Researcher: The target is a bacterial pyridoxamine 5'-phosphate oxidase family protein: MMNLENYFTETKGTGIIASANREGEVNTAIFSRPHIAADGTMVFIMGDNRTHANLQANPHASFLFMEAAPGYRGSRFYLTKIAEEENDELVRELCRRCKEVNNPDSMRKRYVVYFYINKQLPLIGTEE

The starting design is an 82-residue minibinder: EEAEFNLEGLNDRELLQELIRVLRELVARGGDPEEVVRVIEKFAKGIKGQKVSKRLRRIIKYFEKLFSSDIARAWFDFLKDQ

Predicted starting complex, target first:
């Protein structure tokens, strides 16, 4: 079985979260690699952005991760937000390990957002 | 019969998986949001004597609060959507 925490620690790539508001208007945004908590949730740090706003009323999300390697390697994750917290200490702990964050600011409001992983599929899915 | 939790010896990941499994079964049988809250409360009581992380406890509490709120429908749909 793949250990997702090790995978995201060791594998570089581009991650995109898709979210939607209550009316179904879709947004996509780039996020640094997530952490996988001991309880199996996928964990992202989010600021006050469109993604976080969408998730307040619509918990459905998709995370697409494309490895920084040829061949369209990676995964798609179907996610449901099941919790969040404001926790400055945890944010600092997680952000120190997340070198791919392009817009970090310790003065900005940050949320630790927890997702249940409903399903994981390869980036290029098999259809039938 | 009624679905019951089997919590003995489960780690954090297995506990969360068991909670979601039971809630999905409840909703599949036509359970409503009040029943969902009661089941989450029962789960929370069942883990009081267990070694569970603070993080998992906060997740469960947040989840319970969601199903008591006005916006519960979106999360209820999550339980319906297997």
């Amino acid at each position: 079985m793949m250990n997702l925490e090790n995978y995201f620690t060791e594998t570089k790539g581009t991650g995109i979260i898709a979210s939607a508001n209550r009316e179904g208007e879709v947004n996509t945004a780039i996020f640094s690699r997530p952490h996988i908590a001991a309880d199996g949730t996928m964990v992202f740090i989010m600021g006050d952005n469109r993604t976080h706003a969408n998730l307040q009323a619509n918990p459905h999300a998709s995370f697409l991760f494309m490895e920084a390697a040829p061949g369209y390697r990676g995964s798609r994750f179907y996610l449901t937000k099941i919790a969040e917290e404001e926790n400055d200490e945890l944010v600092r702990e997680l952000c120190r390990r997340c070198k791919e964050v392009n817009n970090p600011d310790s003065m900005r409001k940050r949320y630790v957002v927890y997702f249940y992983i409903n399903k994981q599929l390869p980036l290029i899915g098999t259809e039938e | 019969e009624e679905a019951e939790f089997n919590l003995e010896g489960l780690n954090d990941r297995e506990l969360l998986q068991e909670l979601i499994r039971v809630l999905r079964e409840l909703v599949a049988r036509g359970g409503d949001p009040e029943e969902v809250v009661r089941v989450i409360e029962k789960f929370a009581k069942g883990i009081k004597g267990q070694k569970v992380s603070k993080r998992l406890r906060r997740i469960i509490k947040y989840f319970e609060k969601l199903f008591s709120s006005d916006i519960a429908r979106a999360w209820f749909d999550f339980l319906k959507d297997q």

How does it sit?

Modeller: Binder helices 1, 3 and 4 cover target strands carrying Ile82, Tyr114 and Tyr116, and reach the loops around Asp39 and Pro59. All structures and binding effects here are computed, not measured.

Researcher: Briefly, p.Arg13Ser with p.Tyr62Val, and binding?

Modeller: Predicted to impair it. Binder Arg13 lies against target Asp39 and Gly40, and binder Tyr62 covers target residues 82 to 84. Both replacements are shorter and may lose that coverage, but the variant has no reliable placement.

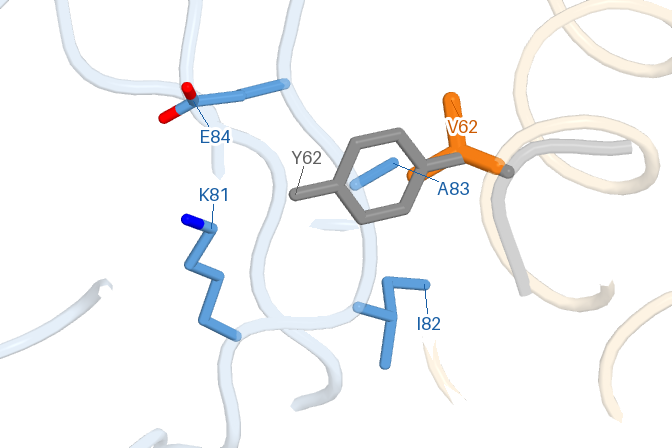
Substitution p.Tyr62Val beside target Ile82, Ala83 and Glu84, with the old side chain gray, the new orange and target residues blue. Dashes in these pictures mark polar contacts in a single prediction; the description keeps to bonds found in a majority of the models.

Researcher: Would p.Phe78Asn hurt binding?

Modeller: Yes, it's predicted to. The binder's ring, on helix 4, rests on target Thr80, Tyr116 and Asn118. A polar amide may suit that spot poorly, though the new pose is uncertain.

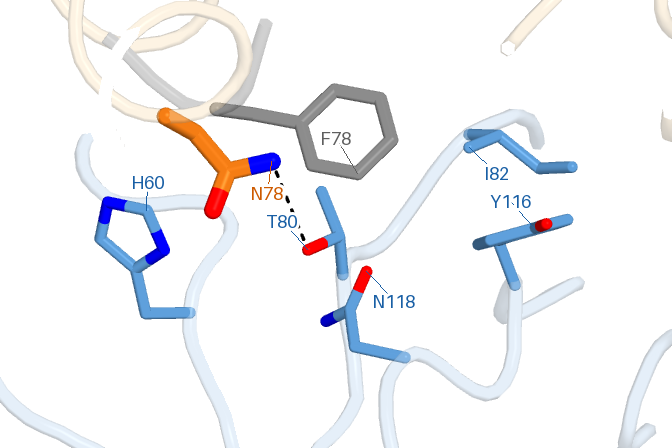
Substitution p.Phe78Asn near target Thr80, Tyr116 and Asn118.

Researcher: Does p.Leu16Ile weaken or strengthen the association?

Modeller: Weakens it, by prediction. Binder Leu16, on helix 1, nestles against target Ile82 and Tyr116. Isoleucine is equally hydrophobic but branches nearer the backbone, so shape may explain why no clear pose emerges.

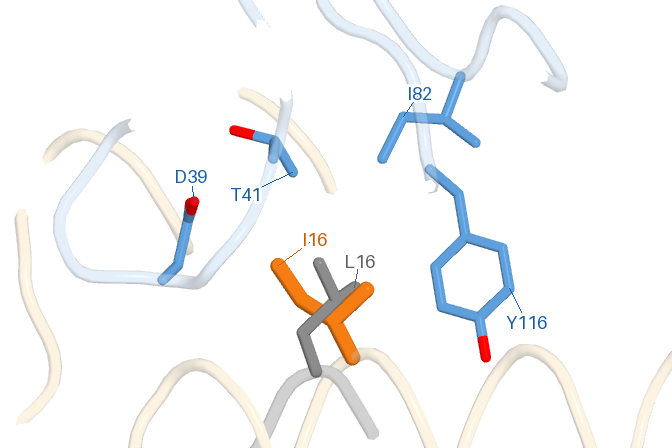
Substitution p.Leu16Ile near target Ile82 and Tyr116.

Researcher: Does p.Phe63Tyr make a better or worse binder?

Modeller: A worse one, as modelled. Binder Phe63, on helix 3, meets target Ile82. The docking becomes uncertain, perhaps because the added hydroxyl lacks a partner in hydrophobic surroundings.

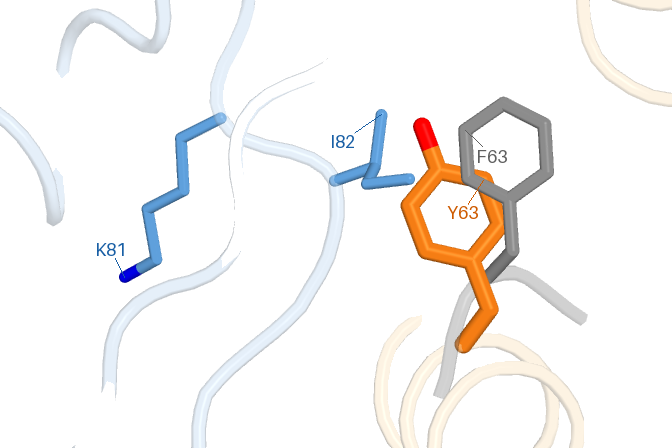
Substitution p.Phe63Tyr near target Lys81 and Ile82.

Researcher: Would one anticipate poorer binding from p.Ile59Val with p.Phe78Asn?

Modeller: Yes, weaker binding is anticipated. Binder Ile59 touches target Ile82, Ala83 and Tyr114. Valine offers less surface, but there is no dependable pose, and p.Phe78Asn already loses alone, so valine's effect is unknown.

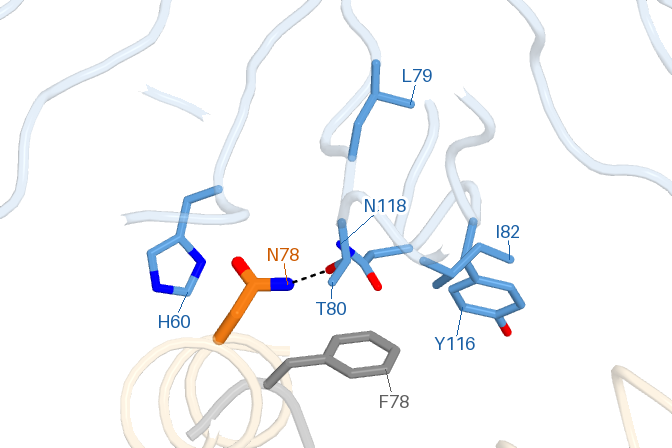
Substitution p.Phe78Asn near target His60, Thr80 and Tyr116.

Researcher: Claim: p.Ile59Leu with p.Phe78Tyr binds about as well as the baseline. True or false?

Modeller: False; predicted binding is worse. Leucine reshapes the side chain facing target Ile82, while tyrosine adds a hydroxyl to the ring beside target Thr80. Either could account for the unresolved pose.

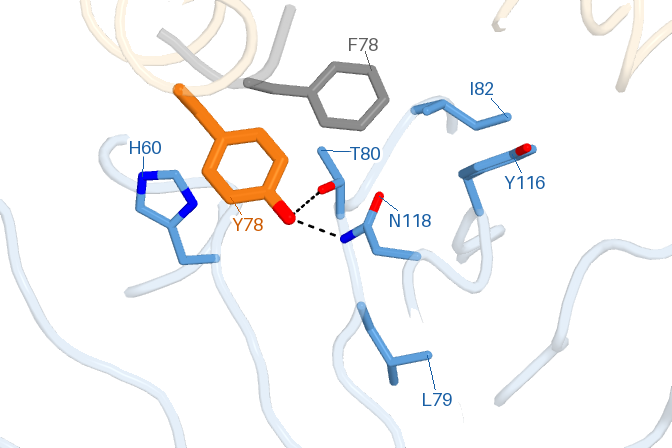
Substitution p.Phe78Tyr near target Thr80, Tyr116 and Asn118.

Researcher: What does p.Leu56Lys do to binding?

Modeller: Impairs it, computationally. Binder Leu56 only grazes target Asp39. Lysine might pair with that acid, yet no trustworthy pose appears, and the contacts don't say why. The starting design remains the baseline.

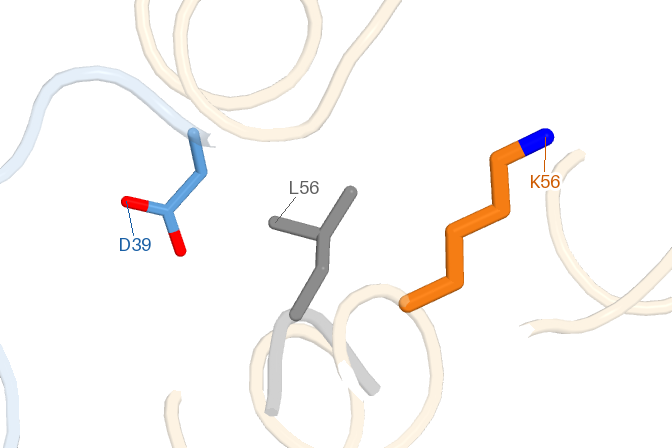
Substitution p.Leu56Lys, overlaid on the earlier pose, near target Asp39.

Researcher: Would p.Asp12Glu hurt how the binder sticks?

Modeller: No, it's predicted to help greatly, and becomes the baseline. Binder Asp12 touches only target Asp39; the longer glutamate also reaches Ala38, and binder Arg13 gains a backbone-to-backbone hydrogen bond with that alanine. Better seating on this loop seemingly outweighs having two negative charges close together.

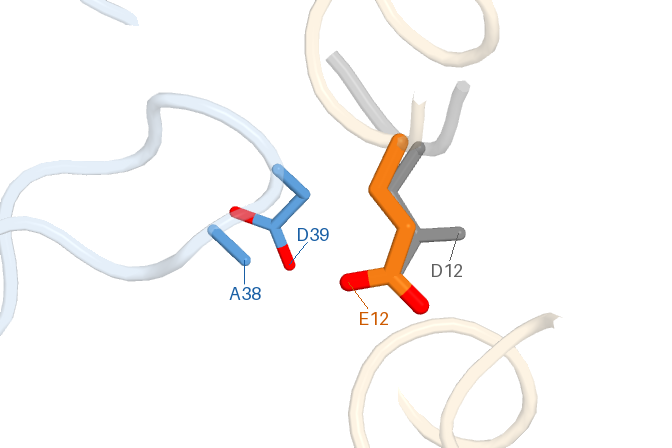
Substitution p.Asp12Glu near target Ala38 and Asp39.

Researcher: Does p.Glu12Tyr with p.Ala74Val weaken or strengthen the association?

Modeller: Weakens it sharply, in the prediction. Binder Glu12 sits on target Ala38 and Asp39, and binder Ala74 on target Pro59. Added bulk could crowd either loop, but the placement is too uncertain to tell.

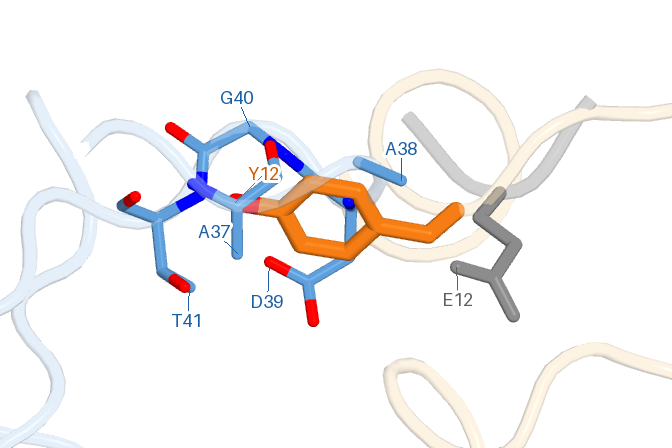
Substitution p.Glu12Tyr, overlaid on the earlier pose, near target Ala38 and Asp39.

Researcher: Is the binder better or worse with p.Gln17Trp and p.Arg55Gln?

Modeller: Much worse, as computed. Binder Gln17 brushes target Tyr116, and binder Arg55 leans on target Tyr114. No convincing pose remains; tryptophan's bulk or the loss of arginine could be responsible.

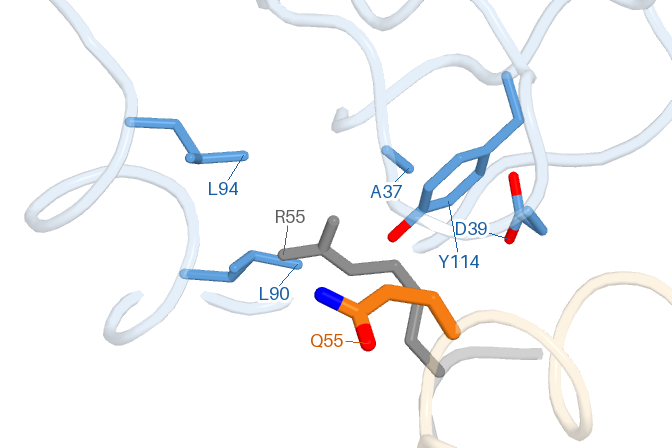
Substitution p.Arg55Gln, overlaid on the earlier pose, near target Tyr114.

Researcher: Should one expect p.Arg13Lys to bind less well than the baseline?

Modeller: No, better binding is expected, and it carries forward. Lysine keeps the positive charge, the backbone hydrogen bond to target Ala38 and the packing against Asp39 and Gly40. These unchanged contacts don't explain the gain.

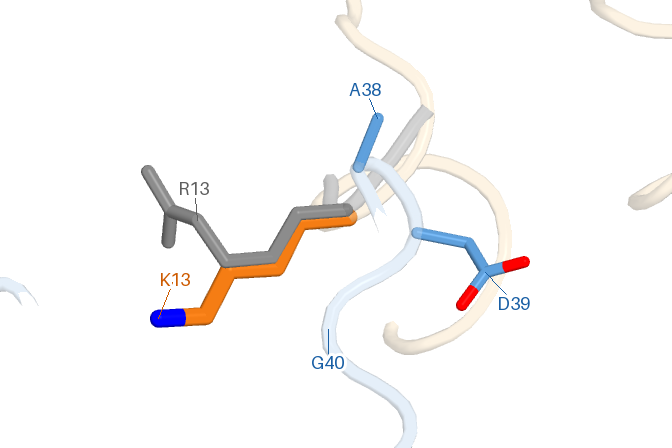
Substitution p.Arg13Lys near target Ala38, Asp39 and Gly40.

Researcher: True or false: p.Leu56Val leaves binding about equal?

Modeller: False; modelled binding is far worse. In this baseline, binder Leu56 rests against target Asp39. Valine, like lysine, leaves the docking unresolved, suggesting that leucine's particular shape matters.

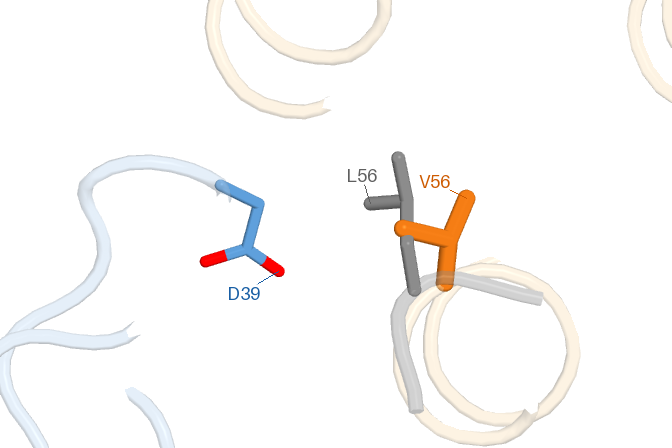
Substitution p.Leu56Val near target Asp39.

Researcher: Briefly, p.Arg55Lys with p.Phe78Tyr?

Modeller: Predicted to impair binding severely. Lysine keeps the charge but lacks arginine's flat end, which may suit target Tyr114. Tyrosine alters the ring touching target Thr80 and Tyr116. The pose is unreliable, and neither substitution is isolated.

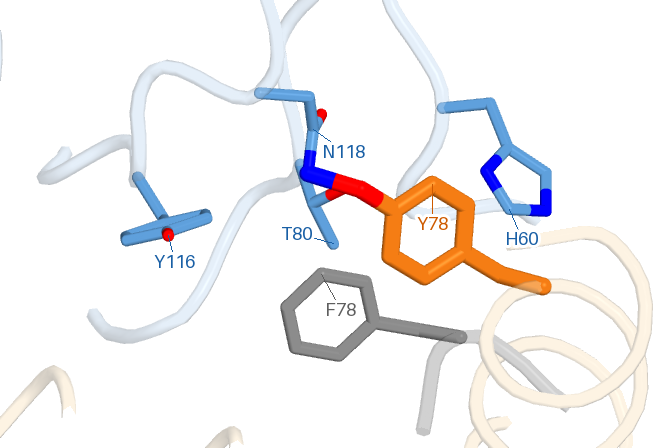
Substitution p.Phe78Tyr near target Thr80 and Tyr116.

Researcher: Would p.Glu12Arg hurt?

Modeller: Yes, badly, the prediction says. Replacing the binder's acid beside target Asp39 with a positive residue looks attractive, yet no credible pose results. Fit against this loop may matter more than charge pairing.

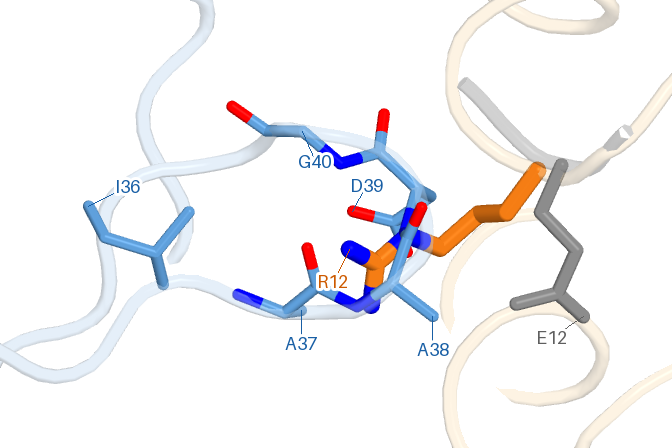
Substitution p.Glu12Arg, overlaid on the earlier pose, near target Ala38 and Asp39.

Researcher: Does p.Leu66Val weaken or strengthen the association?

Modeller: Weakens it greatly, as modelled. Binder Leu66, on helix 3, skims target Ile82; valine makes no consistent contact. Binder Tyr62 and Phe78 pick up contacts with Ile82, and binder Glu12 loses its close charge encounter with target Asp39. Those changes look harmless, so leucine may be supporting the binder's own packing.

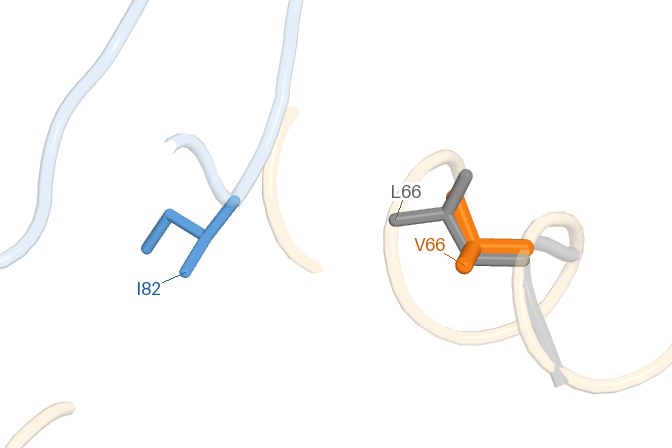
Substitution p.Leu66Val near target Ile82.

Researcher: Better or worse with p.Ile20Leu?

Modeller: A far worse binder, by prediction. Binder Ile20, on helix 1, presses against target Tyr116. Moving the branch point leaves no firm pose, which suggests a shape-sensitive fit.

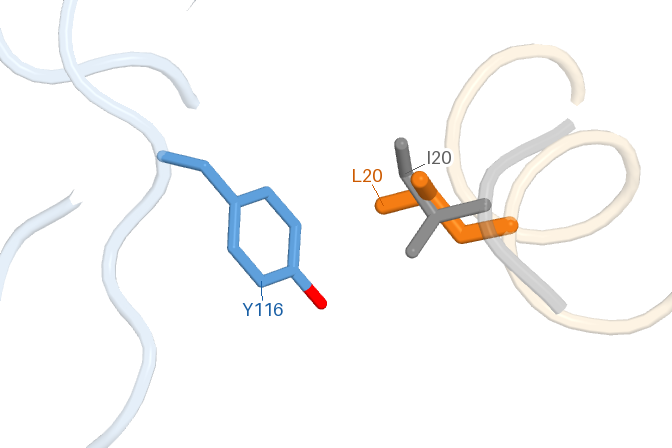
Substitution p.Ile20Leu near target Tyr116.

Researcher: Would one anticipate weaker binding from p.Gln17Asp with p.Phe78Ala?

Modeller: No, much better binding is anticipated, and both are kept. Binder Asp17 hydrogen-bonds to target Tyr116, which glutamine only brushed. Binder Ala78 gives up the ring's packing and just grazes target Pro59, His60 and Thr80. Binder Trp75 gains contact with target Gln56, while binder Lys13 loses its backbone bond to target Ala38. Removing the ring may let helix 4 settle differently, but the credit can't be divided.

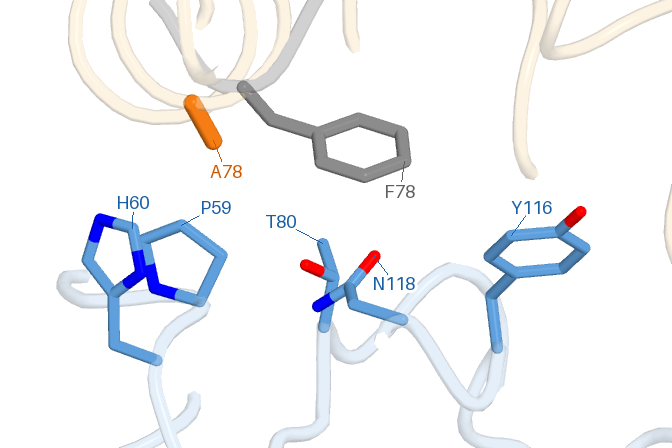
Substitution p.Phe78Ala near target Pro59, His60, Thr80 and Tyr116.

Researcher: Which design is best overall?

Modeller: That one, combining p.Asp12Glu, p.Arg13Lys, p.Gln17Asp and p.Phe78Ala. Its interface is confidently modelled, and its predicted binding far exceeds the start's.

Its sequence is: EEAEFNLEGLNEKELLDELIRVLRELVARGGDPEEVVRVIEKFAKGIKGQKVSKRLRRIIKYFEKLFSSDIARAWFDALKDQ

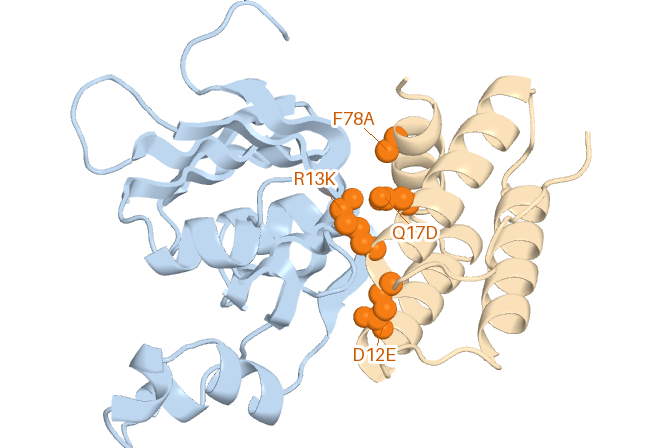
The final complex, with the target pale blue, the binder pale orange and side chains differing from the start as orange spheres.

Researcher: What does this target want from a binder?

Modeller: The predictions favor closely fitted hydrophobic side chains over target Ile82, Tyr114 and Tyr116, supplied by binder Leu16, Ile20, Ile59 and Phe63. At the target's Asp39 loop, they favor binder Glu12, Lys13 and Leu56. They also favor binder Asp17, bonded to target Tyr116, together with a small alanine at binder position 78.

Binder Arg55 on target Tyr114 and binder Tyr62 on target Ala83 and Glu84 extend the interface. Three further contacts persist, though no substitution probes them: binder Arg24 hydrogen-bonds to target Asn118, binder Arg58 forms a salt bridge with target Glu85, and binder Trp75 packs against target Pro59 while bonding to the backbone of target Lys81.

The predictions disfavor even conservative swaps at binder positions 16, 20, 56, 63 and 66, asparagine at 78, and placing a positive charge at 12 or 56 simply because target Asp39 is nearby.